# Nanobody substitutions against a MerR family regulator

The target is a MerR family transcriptional regulator from Bacillaceae, possibly a single domain of it. The site spans several helices and their connecting loops, mixing hydrophobic side chains with many charged ones.

Target sequence: MYTVHEVAKLAHTTVKTLHHYHKIGLLIPEQTTEASYRLYGKKDLERLQQSLFYKELDFPLKEIKKLLDREIDREDTLIQQKYLLEQKVERFKELIKTINSSIKNAKEGVDLDIKTMFKGFETEDEWQEALKDQNEHLKKQ

Starting nanobody (VHH): QVQLVESGGGLVQAGGSLRLSCAASGFTFSVVIMYWYRQAPGKEREWVAAIGLSGKSTEYADSVKGRFTISRDNAKNTVYLQMNSLKPEDTAVYYCYVINRGGYWGQGTQVTVSA

Predicted complex (target, then binder):
């Protein structure tokens, strides 16, 4: 069992953050002592880890709670989180290539290629367009 | 491009059964959790079921537990929802959903359960 201070150190977060996670029901400590100390077990640390992976994927805390409350097993959740993080890595690699081209243009006056100037951003645009189309479809129902 | 196409909806009498399908493309199907949601007229969209990567891990909303079975066929990139003992309150548009650099919804398939 771990105290809230020990968990905060292990997870590179704050006691205030862990109290907030308890308040919103994202991370509920396994036990509370007579002195009202929060005690966290292994399952709590696993849930915190999965929460932090979704947080790195830019999920809001309320959505993270909903996803983890659905109780899909830990292995499947971690494999999906790995896949999503790998896709984020590939996007960042593209953004770095795009920045390098723009640095060369700014530094040396090499012609700016407008067709590739925004390479690496189209993933966000594609996602936003897909959501827009789906929302318009749902409104008609 | 992520695409999700639901099918198998229709009109059925209370106590009847339907099997929904969702054909998926544009992502690595075998490494993502797949979901079913539904939206009844005048209500917010609600979660129905989720299925893990191999099909062994499944979870259900309390309102459908014991009546609905989610399954997947990773060779066909398809997720299914077997709906048994249908009730009028199951009437809704059913959507499949996936997370892949954002949330993606299918167009939905209508299920209507008559009394």
């Amino acid at each position: 069992m771990y105290t809230v201070h020990e968990v905060a150190k292990l997870a590179h977060t704050t006691v205030k953050t862990l109290h907030h996670y308890h308040k919103i029901g994202l991370l509920i400590p396994e036990q509370t002592t007579e002195a009202s100390y929060r005690l966290y077990g292994k399952k709590d640390l696993e849930r915190l880890q999965q929460s932090l992976f979704y947080k790195e994927l830019d999920f809001p805390l309320k959505e993270i709670k909903k996803l983890l409350d659905r109780e899909i097993d830990r292995e499947d959740t971690l494999i999906q989180q790995k896949y999503l993080l790998e896709q984020k890595v590939e996007r960042f690699k593209e953004l770095i290539k795009t920045i390098n081209s723009s640095i060369k243009n700014a530094k040396e006056g090499v012609d700016l290629d407008i067709k590739t100037m925004f390479k690496g951003f189209e993933t966000e645009d594609e996602w936003q367009e897909a959501l827009k189309d789906q929302n318009e479809h749902l409104k008609k129902q | 491009q992520v695409q999700l196409v639901e099918s198998g909806g229709g009109l059925v009498q209370a106590g009847g059964s339907l099997r929904l399908s969702c054909a998926a493309s544009g992502f690595t199907f075998s490494v993502v959790i797949m979901y079913w949601y539904r939206q009844a007229p005048g209500k917010e969209r609600e979660w129905v079921a989720a299925i893990g990567l191999s099909g062994k891990s499944t979870e259900y909303a309390d309102s459908v537990k014991g009546r609905f079975t989610i399954s997947r066929d990773n060779a066909k990139n398809t997720v299914y929802l077997q709906m048994n003992s249908l009730k009028p309150e199951d009437t809704a548009v059913y959507y499949c959903y996936v997370i892949n650099r954002g949330g993606y919804w299918g167009q939905g398939t209508q299920v209507t359960v008559s009394a």

All structures and outcomes here are computed, and none has been measured. Numbering is sequential along each chain, not by an antibody scheme. Substitutions are always in the binder, and each variant is made from, and compared with, the best design so far: the incumbent.

1. Binder Tyr35 in CDR1 rests against target Leu67 and Arg70. In CDR2, Ile51 grazes target Ile72, while Leu53 contacts target Asp76 and Ile79, its backbone hydrogen-bonding to Asp76. If Y35K/I51V/L53G were made, would predicted binding suffer? Prediction: Yes, badly. Lys35, Val51 and Gly53 only brush the target, the pose shifts, and other CDR2 contacts disappear. Lost hydrophobic packing is a likely cause, though no substitution can be singled out.

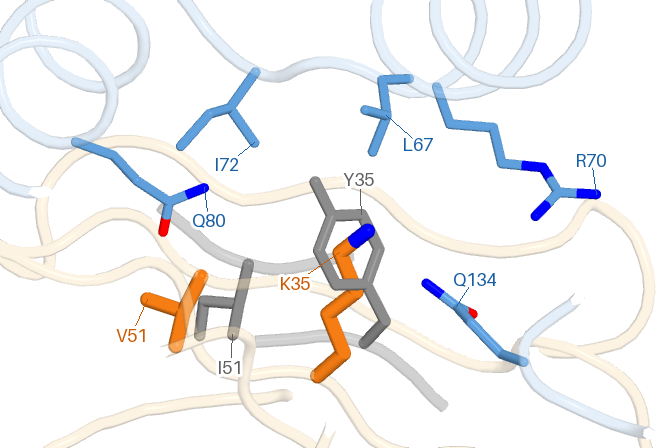
Y35K and I51V near target Leu67, Arg70 and Ile72, with old side chains gray, new ones orange and target residues blue. In every panel, a dashed line is a polar contact in that particular model; the description keeps to bonds found in a majority of the models.

2. Binder Glu59 in CDR2 lies against target Arg70 and Glu71, close to the latter's like charge. Could you tell me whether E59D improves predicted affinity? Prediction: Yes, it improves, and E59D is carried forward. Binder Asp59 and Ser57 both gain hydrogen bonds to the backbone of target Glu71, although Tyr35 leaves target Arg70. The like charges remain close, so the shorter side chain probably helps by fitting the loop better.

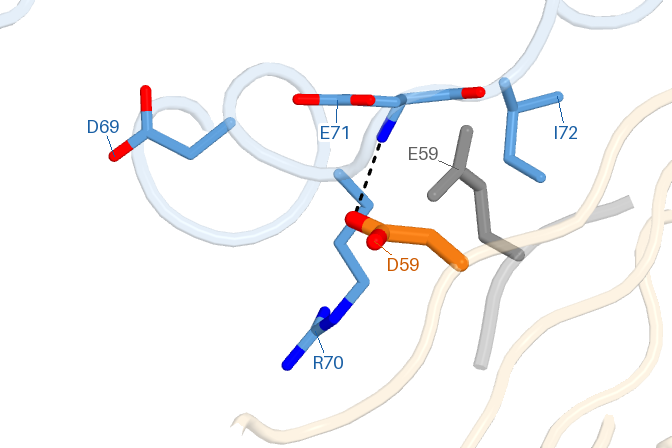
E59D beside target Asp69, Arg70, Glu71 and Ile72.

3. Binder Gly52 in CDR2 skims target Ile72 and Asp76, Asp59 bonds to the target Glu71 backbone, and Asn100 in CDR3 hydrogen-bonds to target Tyr83. Is G52Y/D59E/N100G modelled as a stronger binder than the incumbent, or a weaker one? Prediction: A much weaker one. No reliable pose emerges, so contacts cannot explain the result. The starting design accommodates Glu59, which suggests that the other substitutions contribute.

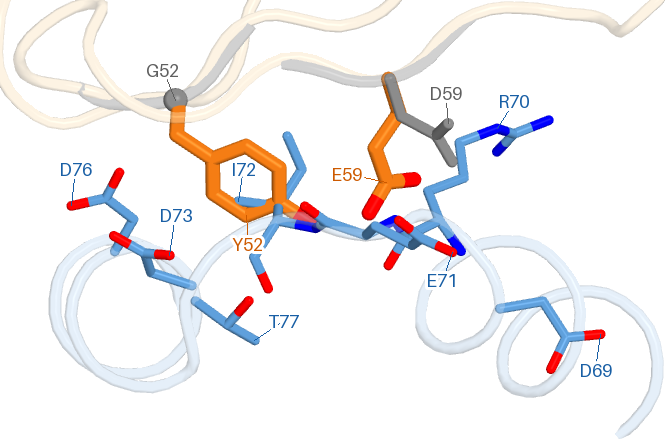
D59E and G52Y laid onto the earlier design's pose, near target Glu71, Ile72 and Asp76.

4. Binder Val31 in CDR1 touches target Ile79 and Tyr83, Tyr35 meets target Leu67, and Ile51 just reaches target Ile72. Does V31F/Y35R/I51F improve computed recognition of the target? Prediction: No, recognition worsens sharply. The binder cannot be placed with confidence. A positive charge near target Leu67 and Arg70 might be unwelcome, as might extra bulk at binder position 51, but both explanations are conjecture.

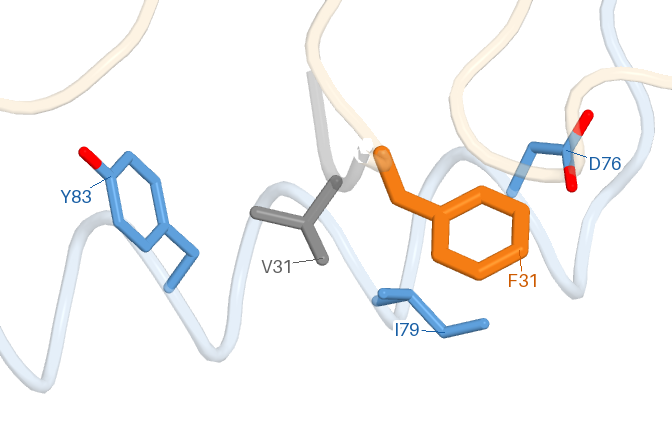
V31F laid onto the earlier design's pose, with target Asp76, Ile79 and Tyr83.

5. Binder Ser57 in CDR2 hydrogen-bonds to the backbone of target Glu71 and Asp73. Is S57I tolerated without loss of predicted affinity? Prediction: No, affinity is lost. Ile57 keeps contact with target Ile72 and Asp73 but has no hydroxyl to make those bonds. The pose shifts, and binder Asp59 loses its hold on target Glu71. A small polar side chain seems to help anchor this loop.

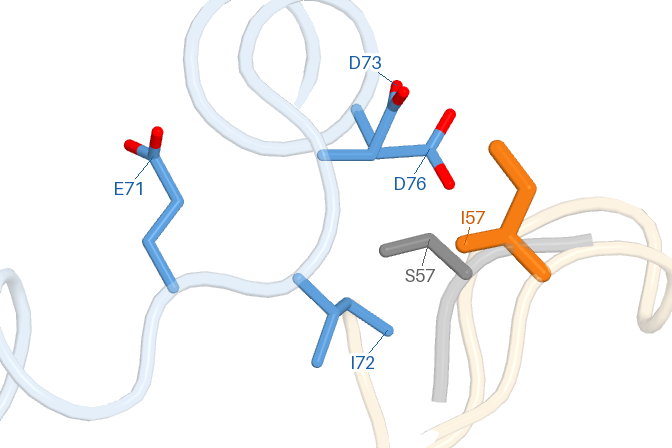
S57I with target Glu71, Ile72, Asp73 and Asp76.

6. Binder Val32 in CDR1 contacts target Tyr83, Thr58 in CDR2 grazes target Glu71 and Ile72, and Tyr104 in CDR3 leans on target Gln128. Is modelled binding worse or better with V32F/T58K/Y104K? Prediction: Better, and this variant becomes the incumbent. Phe32 spreads across target Gln80, Tyr83 and Leu84, Lys58 stays peripheral, and Lys104 makes no lasting contact. The shifted pose gives up hydrogen bonds to target Tyr83 but reaches target Gln134, Lys140 and Gln141. Broader aromatic packing may help, though its effect is not isolated.

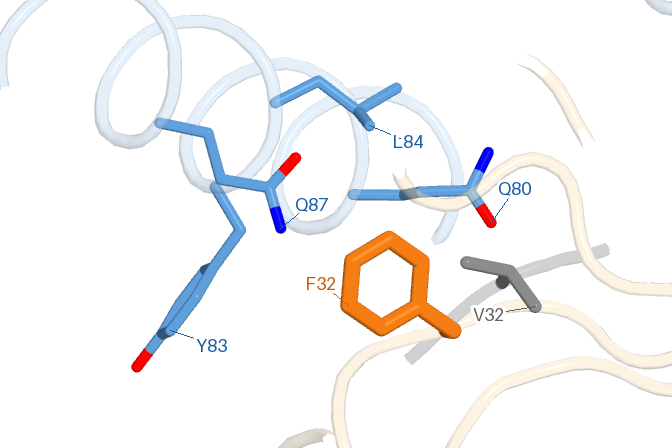
V32F with target Gln80, Tyr83, Leu84 and Gln87.

7. Binder Val31 sits against target Ile79 and Tyr83, Tyr35 touches target Leu67, and Lys58 skims target Glu71 and Ile72. If V31Y/Y35F/K58T were made, would predicted binding suffer? Prediction: No, it would actually improve, and all three substitutions are kept. Tyr31 retains the packing and adds a hydrogen bond from its backbone to target Gln80, while Phe35 contacts target Leu67 and Arg70. The pose moves again: binder Ile33 reaches target Leu67, Tyr97 bonds to target Lys66, and Phe32 leaves target Gln80 and Leu84. A better hydrophobic fit around Leu67 is plausible, but the credit belongs to the combination.

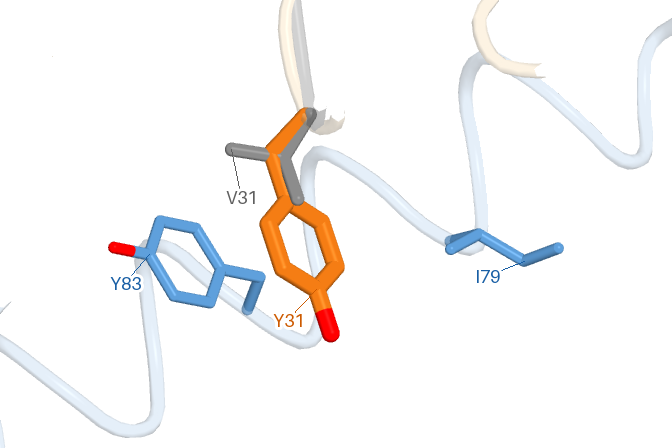
V31Y with target Ile79 and Tyr83, the old binder laid onto the new pose.

8. Binder Tyr97 in CDR3 hydrogen-bonds to target Glu63 and Lys66. Could you say whether Y97E improves the expected affinity? Prediction: No, it is about steady, and the incumbent stays. Glu97 forms a salt bridge with target Lys66, which binder Tyr37 now also engages, and the backbone of binder Arg101 bonds to target Glu63. The new polar contacts appear to compensate for the old.

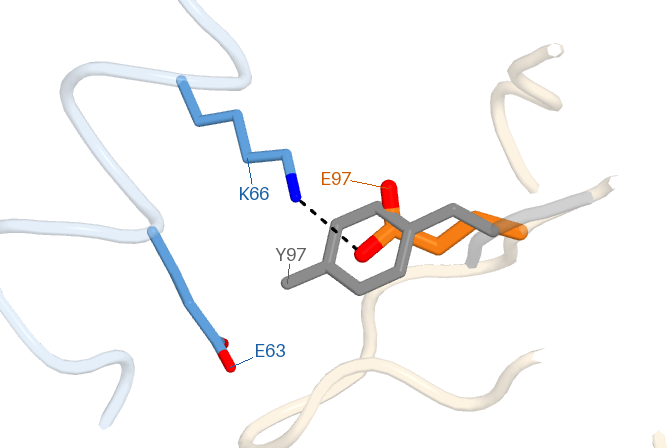
Y97E with target Glu63 and Lys66.

9. Binder Tyr31 lies on target Ile79 and Tyr83, Leu53 on target Asp76 and Ile79, and Asp59 on target Arg70 and Glu71. Which better describes Y31N/L53W/D59E: a stronger predicted binder than the incumbent, or a weaker one? Prediction: A far weaker one. There is no trustworthy pose to interpret. Shrinking one neighbor of target Ile79 while enlarging another may spoil the fit, and D59E reverses an earlier gain.

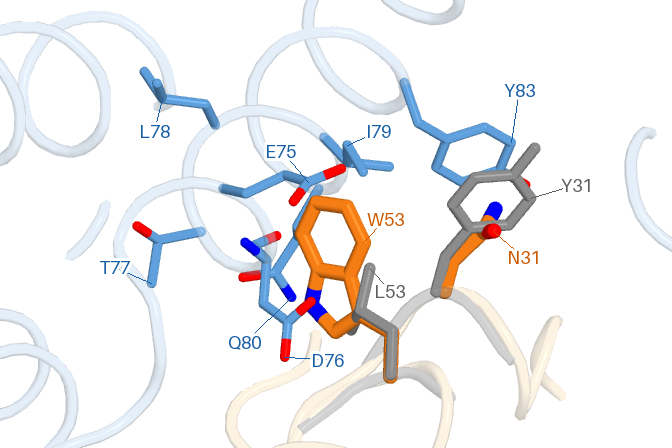
L53W and Y31N laid onto the earlier design's pose, near target Asp76, Ile79, Gln80 and Tyr83.

10. Binder Tyr31 contacts target Ile79 and Tyr83, Phe35 contacts target Leu67 and Arg70, and Gly103 in CDR3 brushes target Glu63. Does Y31H/F35Q/G103L confer improved modelled recognition? Prediction: No, recognition worsens greatly. His31 keeps target Tyr83 but not Ile79, Gln35 hydrogen-bonds to target Arg70, and Leu103 meets target Glu63. Binder positions 33 and 35 both lose target Leu67, so thinner hydrophobic packing may be part of the cost.

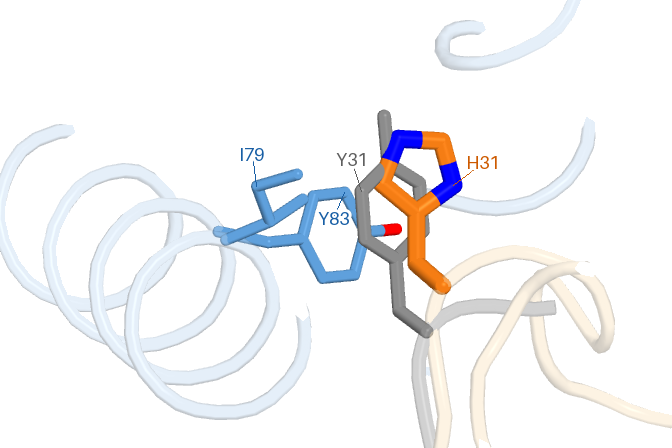
Y31H with target Ile79 and Tyr83.

11. Binder Thr28 in CDR1 hydrogen-bonds to target Tyr83, Leu53 rests on target Asp76 and Ile79, and Asp59 bonds to the target Glu71 backbone. Is T28S/L53H/D59Y tolerated without loss of computed affinity? Prediction: No, the loss is large. No dependable pose is found, leaving the cause open. Serine preserves threonine's hydroxyl, so the less conservative CDR2 substitutions seem likelier suspects.

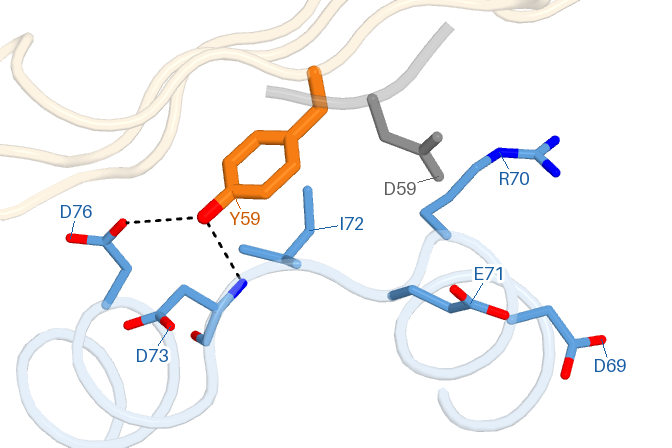
D59Y near target Arg70, Glu71, Ile72 and Asp73.

12. Binder Gly26 in CDR1 makes only glancing contact with target Gln128, Glu129 and Lys132. Is predicted binding worse or better with G26E? Prediction: Neither; it is essentially unchanged, and Gly26 stays. Glu26 merely grazes target Glu129, probably too far out on the rim for its charge to matter much.

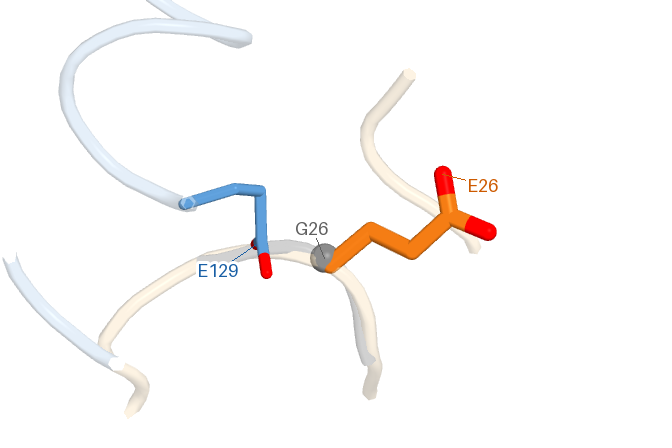
G26E with target Glu129.

13. Binder Ser57 and Asp59 hydrogen-bond to the target backbone at Asp73 and Glu71 respectively, while Asn100 skims target Phe59 and Gln128. If S57A/D59Y/N100D were made, would modelled binding suffer? Prediction: Yes, severely. Ala57 loses its bond, Tyr59 exchanges target Arg70 and Glu71 for Ile72 and the Asp73 backbone, and Asp100 sits near the like charge of target Asp125. Disturbed loop bonding and repulsion could both contribute.

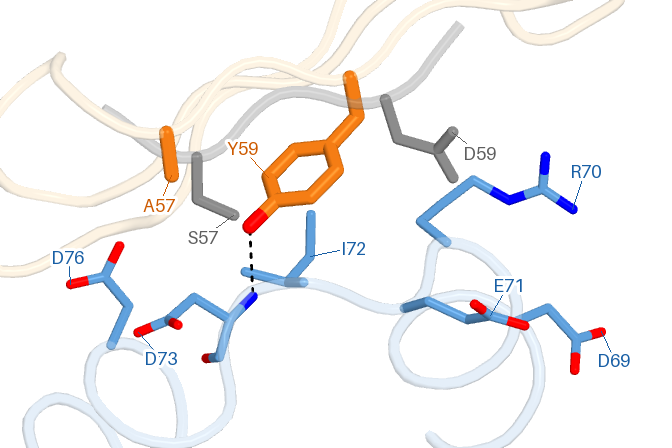
D59Y and S57A near target Arg70, Glu71, Ile72 and Asp73.

14. Binder Tyr31 engages target Ile79, Gln80 and Tyr83, Ile51 lightly touches target Ile72, and Asp59 holds the target Glu71 backbone. Could you tell me whether Y31H/I51W/D59M improves predicted affinity? Prediction: No, it drops steeply. The pose is too uncertain to show why. Methionine cannot reproduce aspartate's hydrogen bonding and tryptophan may crowd CDR2, but neither effect is separated from that of His31.

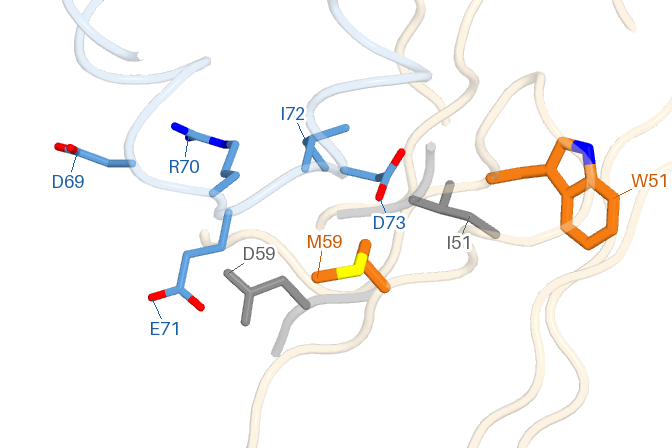
D59M and I51W near target Arg70, Glu71 and Ile72.

15. Binder Gly103 scarcely reaches target Glu63. Is G103K expected to be a stronger binder than the incumbent, or a weaker one? Prediction: A weaker one. Lys103 lies against target Glu63 without forming a salt bridge. Binder Tyr97 loses its bond to target Lys66, and Ala50 leaves target Ile72. That bond also disappears in the Leu103 variant, suggesting that bulk here disturbs the neighboring contacts.

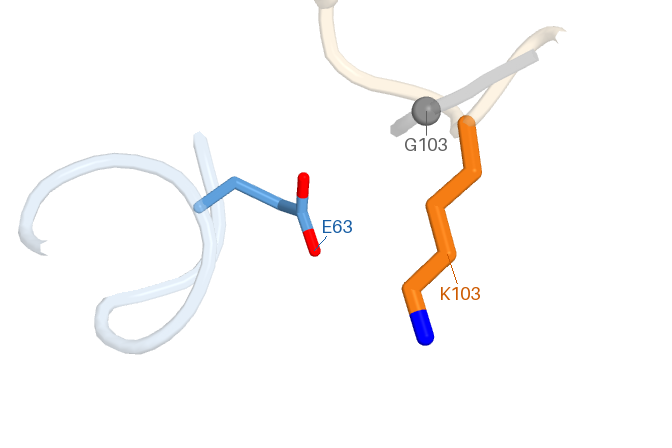
G103K with target Glu63.

The best design overall is variant 7, which differs from the start by V31Y/V32F/Y35F/E59D/Y104K. It is predicted to bind far better than the starting nanobody, with a confidently modelled interface.

Final sequence: QVQLVESGGGLVQAGGSLRLSCAASGFTFSYFIMFWYRQAPGKEREWVAAIGLSGKSTDYADSVKGRFTISRDNAKNTVYLQMNSLKPEDTAVYYCYVINRGGKWGQGTQVTVSA

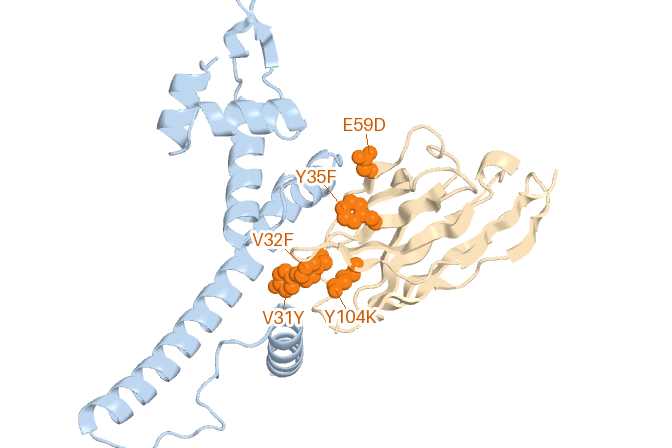
The whole final complex, with the target pale blue, the binder pale orange and side chains that differ from the start as orange spheres.

The predictions favor a hydrophobic center on the binder. Ile33, Phe35, Trp47, Ala50 and Ile99 together cover target Phe59, Leu67, Arg70 and Ile72. Alongside them, binder Thr28, Tyr31 and Leu53 meet the helix bearing target Asp76, Ile79 and Tyr83. Aromatic residues at binder positions 31 and 35 and leucine at 53 look suitable, although that evidence comes from combined substitutions, as does the support for Phe32 and Lys104.

Around this center, the predictions favor short polar side chains, binder Ser57 and Asp59, that hydrogen-bond to the backbone of the target's Glu71 to Asp73 loop. Binder position 97 can engage target Lys66 with either tyrosine or glutamate, and binder Arg101 forms a salt bridge with target Glu124. The predictions argue against isoleucine at binder position 57 and lysine at 103. Less certainly, they also disfavor charged or amide side chains at 35, large aromatics at 51 or 52, replacing Leu53, and bulky residues at 59.